An arginine on the target, a CopY family transcriptional repressor from Flavobacteriia, does double duty in the starting model: it pairs with aspartates on the binder and also lies against a leucine. The binder is a 70-residue minibinder with two helices. Every structure here is predicted, and every effect on binding is a computed judgment of the modelled interface, not a measurement.

Target sequence: MERLTPAEEKVMLRLWKLEKSTVKEIVDLYPNPKPAYNTVSTIVRILERKKFIKHKPMGRGYIYLPKISRDQYRDYLADYILKDYFDGSRNEIVSFYNSTASLSEIL

Starting binder: SKSMKEVIKEILLELRNQLIPAFDRLLDLRGNDGSSEEEIEEAKEEIEMLFMRFLQYAEKLEKAEEEEEN

The predicted pose of the binder on its target:
Amino acid sequence: MERLTPAEEKVMLRLWKLEKSTVKEIVDLYPNPKPAYNTVSTIVRILERKKFIKHKPMGRGYIYLPKISRDQYRDYLADYILKDYFDGSRNEIVSFYNSTASLSEIL
Amino acid sequence: SKSMKEVIKEILLELRNQLIPAFDRLLDLRGNDGSSEEEIEEAKEEIEMLFMRFLQYAEKLEKAEEEEEN
């Protein structure tokens, strides 16, 4: 599972809340000032490439649905900060101990 | 009886398991339009505290393993 950028996460959090939606419905859920439709549409295409969402035809357009659940993403985040340090040497744990900047960037 | 290494490994597993609900809370707050920045920062601080404790015990485990190899 690929890591999400903050912009990608904001789109996913809205899609998880809507459960299924058009791009317009995702945009409508943002506070003012809302992002441009094309900005959100581009992020939706990225999320499809990352396999976080899928589309289905609906009328003349598309409806989008999560492929990765919010709970699956939560579990991935919790394991991500720990797993990379145990897959290498244990000396990597000590090195990371002195680098709290990495955790701030993830959160 | 449990060895010191076994106790440390159990503590590490428990800290890992505490991270799951902490991340759940952070994502809930980020997905909620009414959440304040203060609430989000508090959720981040909880994750940071759990992670720092995890690293401290991970260092203790590494030292305990080095001492056995002598």

That arginine is target R70. The binder's first helix runs past it and along target R74, A78 and L82, while the second meets target L82, F86, Y97, L103 and L107. Each candidate is compared with the parent, the best design up to that point, which at first is the starting binder.

What does D24Y do in the binder's first helix? It is predicted to weaken binding. D24 forms salt bridges with target R70 and R74 and a backbone hydrogen bond with R70, though it also sits near the like charge of target D71. With tyrosine there is no reliable model of the complex. Losing the negative charge beside the arginines probably costs more than escaping D71 saves.

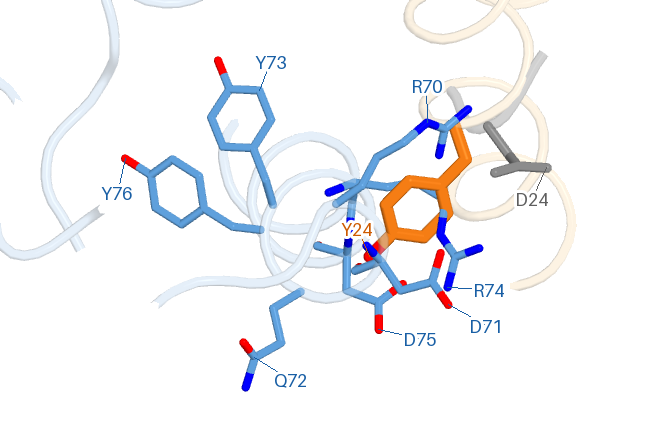
D24Y laid onto the parent's pose near target R70, D71 and R74, with the old side chain gray, the new one orange and target residues blue. The close-ups each come from a single predicted structure, whose polar contacts are dashed; the discussion ignores those that don't recur across predictions.

How does L27W, a turn further along, compare with the parent? It ranks lower. Binder L27 nestles among target L13, R70, Y73 and R74, where even the arginines offer nonpolar stems to pack against. The tryptophan version cannot be placed with confidence, and its double ring may be too bulky for this space.

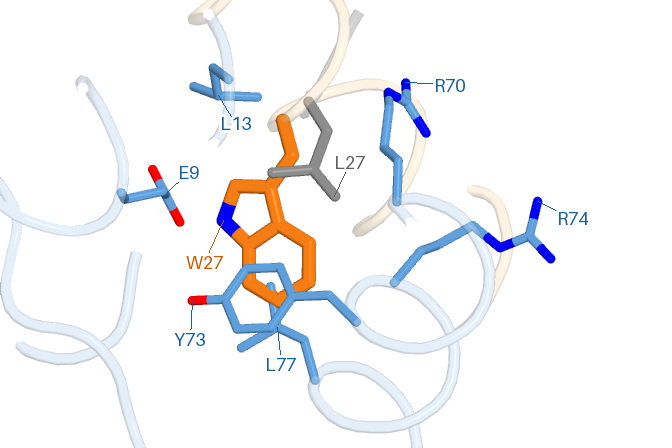
L27W laid onto the parent's pose among target L13, R70, Y73 and R74.

What follows from L26V in the same helix? The candidate underperforms in silico. Binder L26 only grazes target L107, and the valine version has no dependable pose, so the contacts explain little. Valine branches close to the backbone and suits helices less well than leucine, which might contribute.

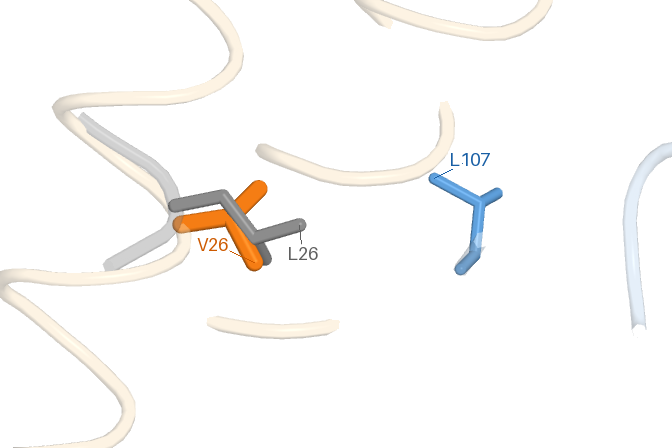
L26V beside target L107.

And R30N, near the end of that helix? It is predicted to destabilize the complex. Binder R30 makes a salt bridge with target E9 and a hydrogen bond to the backbone of target L107. Asparagine is shorter and uncharged, so it probably cannot bridge these partners, although the new model is too uncertain to show this.

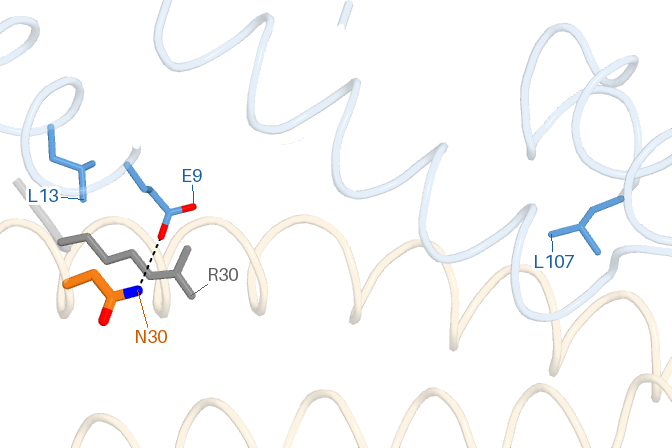
R30N with target E9, L13 and L107.

In the second helix, what is the effect of K44H? Predicted binding weakens. Binder K44 rests on target L107, presumably through the carbon chain below its charged tip. Histidine replaces that flexible chain with a short, rigid ring that may fit less well, and no trustworthy pose emerges.

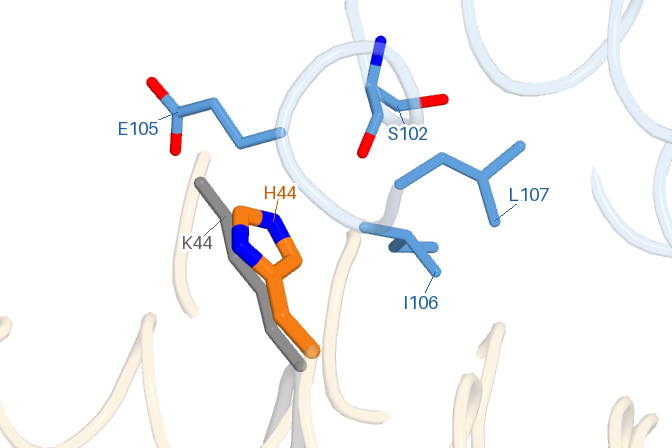
K44H near target I106 and L107.

Where does D28W, back in the first helix, place? It ranks below the parent. Binder D28 forms a salt bridge with target R70, which tryptophan cannot do, and the placement of the binder becomes uncertain. Together with D24Y, this suggests that an aromatic ring is a poor substitute for an acid beside R70.

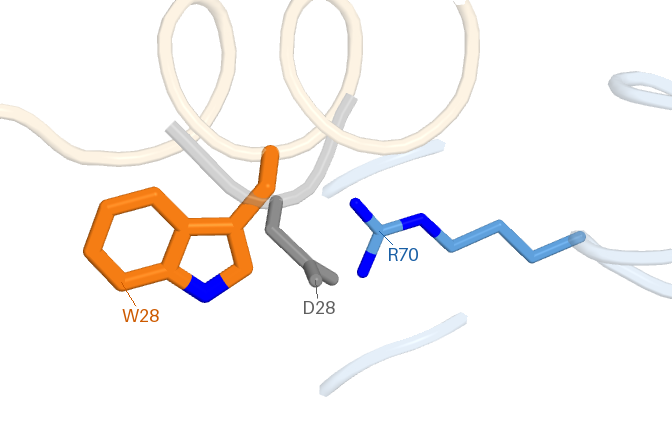
D28W next to target R70.

What happens with I20K+F23L+L55M+E59R, spread over both helices? The candidate outperforms the parent by a wide margin in silico and replaces it. Binder K20 keeps isoleucine's packing on target R74 and adds a salt bridge with target D75. L23 retains phenylalanine's contacts with target L77, A78 and I81, giving up L107 and picking up R74. Position 55 moves from target Y97 to F96, and R59 brushes Y97, whereas E59 had no lasting partner. Binder L19 also gains target A78. The new charge pair and the repacking are both plausible contributors, but no single mutation can be credited.

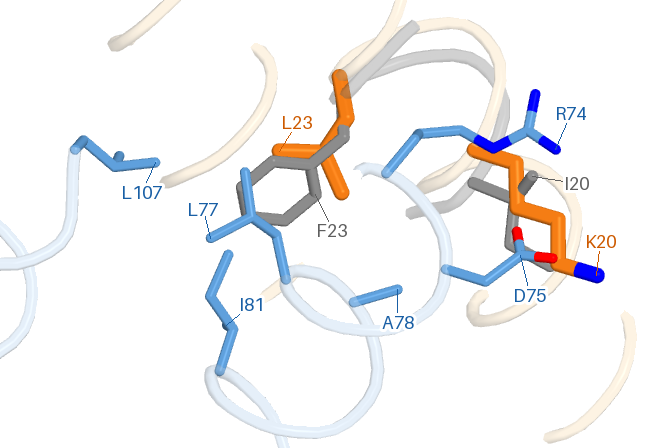
F23L and I20K with target R74, D75, L77, A78, I81 and L107.

How does R30L+D33I+I47R+A58I, touching both helices and the loop, fare? It ranks far lower. In the parent, binder R30 holds target E9 and the L107 backbone, while D33 pairs with target R14 and lies against P31. Binder I47 packs against target L107, and A58 against target Y85. The mutations remove charged partners, put a charge at a nonpolar contact and enlarge a small residue, and no credible pose remains. The blame cannot be divided, though R30N already suggests that losing the arginine is costly.

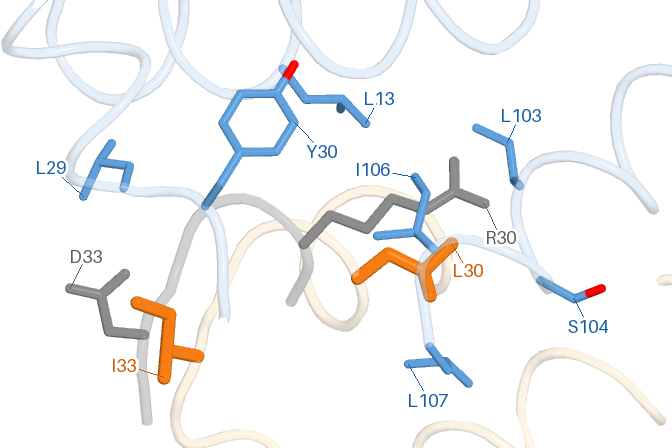
R30L and D33I near target L13, L29, Y30 and L107.

What does E62A do late in the second helix? The ranking is essentially unchanged, and the parent stays. Binder E62 has no persistent target contact, and alanine only skims target E92. A salt bridge appears between binder E69 and target R90 without a clear benefit, so this edge of the interface seems to matter little.

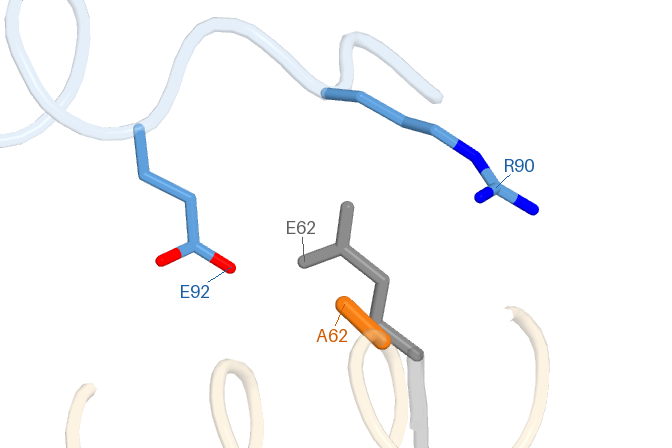
E62A near target R90 and E92.

What about E48D, earlier in that helix? It is predicted to weaken binding. Binder E48 packs against target L103. Aspartate, one carbon shorter, makes a hydrogen bond to the L103 backbone instead, and binder K44 loses its contact with target L107. The charge is unchanged, so the lost packing is a likely cause.

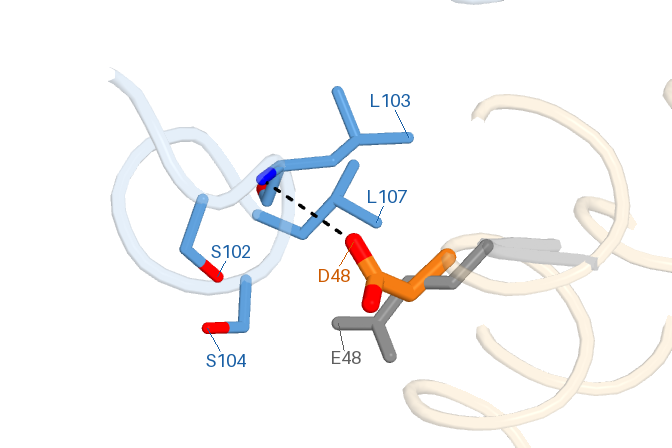
E48D with target L103 and L107.

How does L12M+L13M+L19Y+E62Y compare? It underperforms badly in silico. Binder M12 settles against target F86, which L12 only grazed, but M13 loses the contact that binder L13 had with it. Y19 keeps target L82 and trades A78 for I81, while Y62 gains target R90 and V94. New contacts evidently do not guarantee a better prediction. The tyrosine at 19 may suit its nonpolar surroundings poorly, but this candidate does not isolate it.

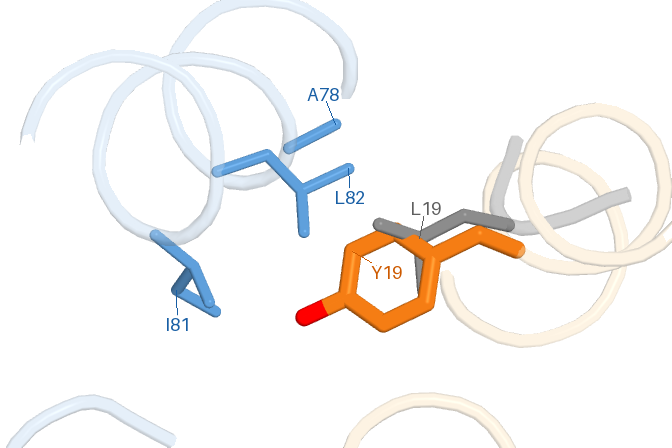
L19Y with target A78, I81 and L82.

What is the effect of R16K in the first helix? The candidate ranks level with the parent and is not carried forward. Like arginine, lysine forms a salt bridge with target D79 and packs against L82. It loses target F86, while binder K20 gains packing on target D75. Either long, positive side chain appears to serve.

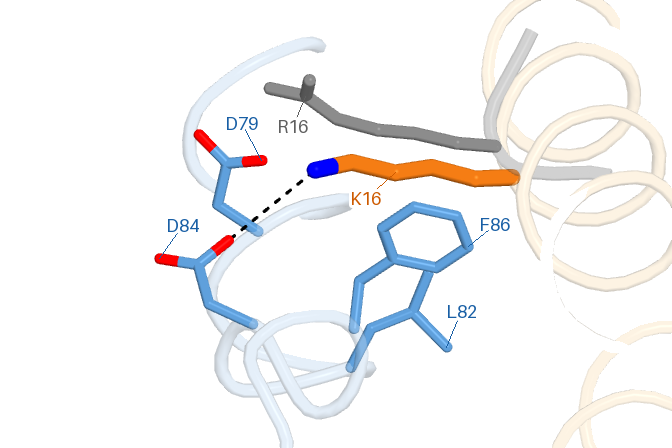
R16K near target D79, L82 and F86.

What comes of L19F+L23F+F54I+R59N? The set is predicted to destabilize the complex severely. Binder F19 adds target I81 to A78 and L82, and F23 touches the same residues as L23. I54 keeps target L82 but loses Y85 and F86, and N59 exchanges a faint contact with target Y97 for a hydrogen bond to Y85. Binder K20 gains contacts, including a salt bridge with target D79, while R16 comes off target L82. Crowding at 19 and 23 or lost aromatic packing at 54 could be responsible, and these cannot be separated here.

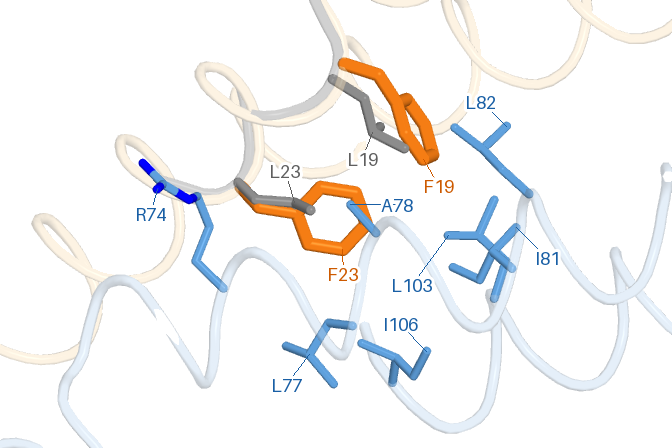
L23F and L19F against target R74, L77, A78, I81 and L82.

How does L27F do in the first helix? It is predicted to strengthen binding and becomes the parent. Phenylalanine keeps leucine's contacts with target L13, R70, Y73 and R74 and also reaches L77, while binder K20 gains packing on target D75. A single ring seems to fill the space better than leucine. Tryptophan's lower rank suggests a size limit, although it was tried in an earlier parent.

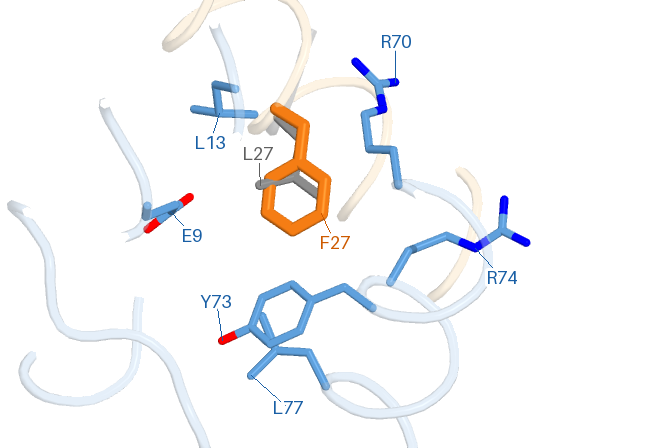
L27F among target L13, R70, Y73, R74 and L77.

What does L19W do, two turns earlier? Predicted binding weakens sharply. In this parent, binder L19 lies against target A78, I81 and L82. Tryptophan keeps only I81 of these and reaches target L103, and binder F27 loses target L77. The large ring apparently cannot sit where leucine does and may disturb packing further along the helix.

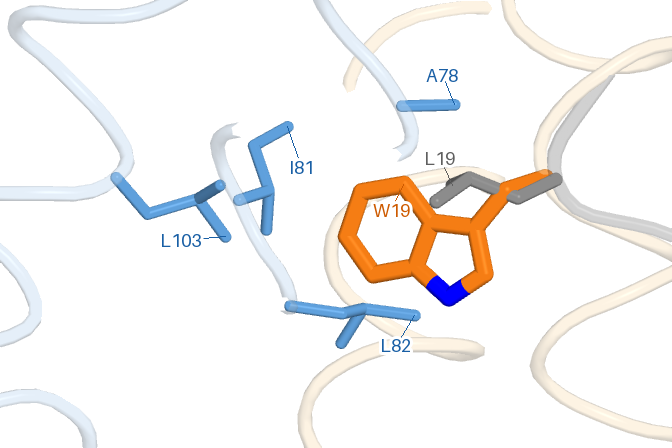
L19W with target A78, I81, L82 and L103.

And the neighboring mutation K20R? It ranks lower. Arginine keeps the salt bridge with target D75 and the packing on R74, but it no longer packs on D75, and its charge comes close to that of target R74. Repulsion between the arginines may explain why lysine does better.

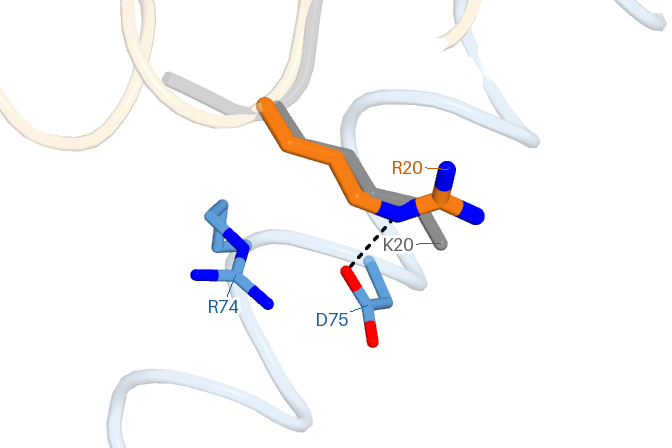
K20R beside target R74 and D75.

What happens with E62K in the second helix? Predicted binding is about the same, and the parent is kept. Binder E62 makes glancing contact with target R90, and lysine makes equally light contact with target E92. As with alanine, the position seems too peripheral for its charge to count.

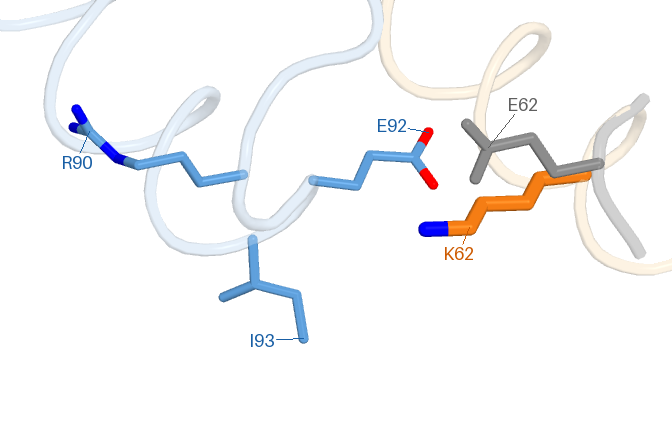
E62K near target R90, E92 and I93.

How does L19A compare with the parent? It ranks much lower. Alanine still touches target L82 but loses A78 and I81. New contacts elsewhere do not compensate: binder R16 pairs with target D84, M55 meets target Y97 and L61 meets target Y85. Alanine probably leaves a gap. Tryptophan and the candidates containing tyrosine or phenylalanine here also fell far behind, which points to a space suited to leucine's size.

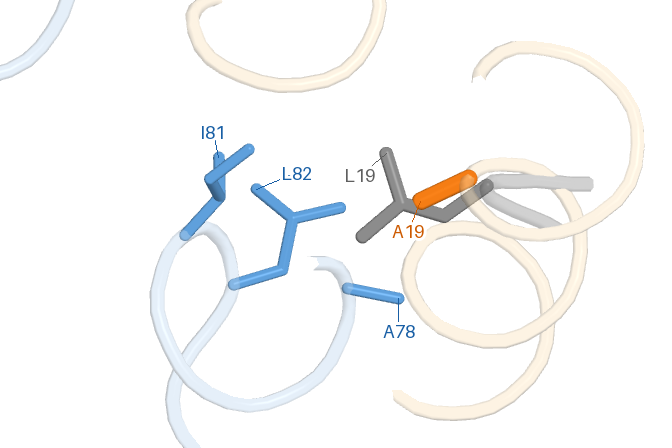
L19A with target A78, I81 and L82.

What is the effect of M52N in the second helix? It is predicted to stabilize the complex and is carried forward. Binder M52 packs against target F96, whereas asparagine has no regular target contact. Meanwhile binder L12, L13 and F54 all gain packing on target I93. The benefit therefore looks indirect: releasing F96 may let that target loop settle differently against the binder.

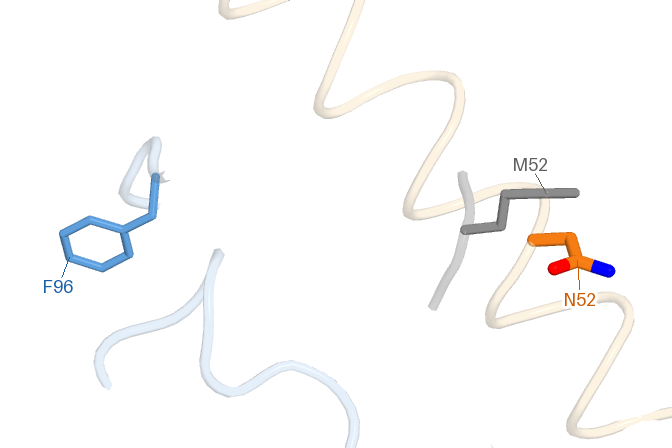
M52N near target F96.

This candidate is the best overall. It carries I20K+F23L+L27F+M52N+L55M+E59R, ranks far above the starting binder and has a confidently predicted interface.

Final binder: SKSMKEVIKEILLELRNQLKPALDRLFDLRGNDGSSEEEIEEAKEEIEMLFNRFMQYARKLEKAEEEEEN

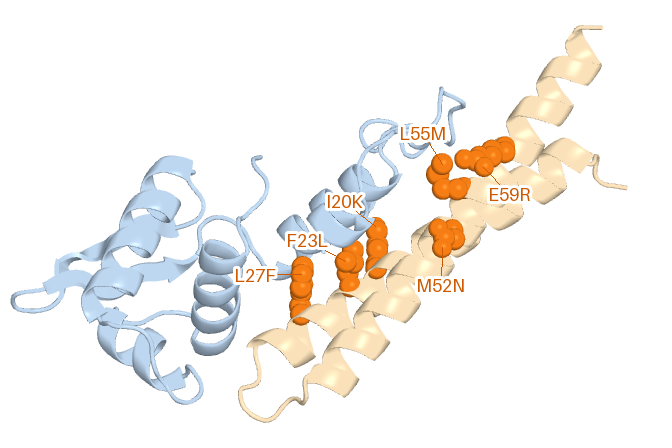
The final complex, with the target pale blue, the binder pale orange and the side chains that differ from the start shown as orange spheres.

The predictions favor a binder whose first helix lays well-fitted nonpolar side chains along target L77, A78, I81 and L82. That means leucine at 19, and phenylalanine at 27 to reach among target L13, R70, Y73, R74 and L77. Leucine at 23 belongs to the best design but was never tested alone. Around this core, the models favor complementary charges: aspartates at 24 and 28 for target R70, with D24 also engaging R74, lysine at 20 for target D75, and arginine at 30 for target E9 and the L107 backbone. Position 16 accepts arginine or lysine.

On the second helix, the predictions favor keeping the long side chains of K44 and E48 against target L107 and L103, and prefer asparagine to methionine at 52. Binder I47, F51 and F54 supply further nonpolar packing in the final model, though none was varied alone, and position 62 tolerates alanine or lysine. The changes to avoid, by these predictions, are tryptophan at 19 or 27, alanine at 19, valine at 26, arginine at 20, aromatic rings in place of the acids at 24 and 28, and shorter side chains at 30, 44 and 48.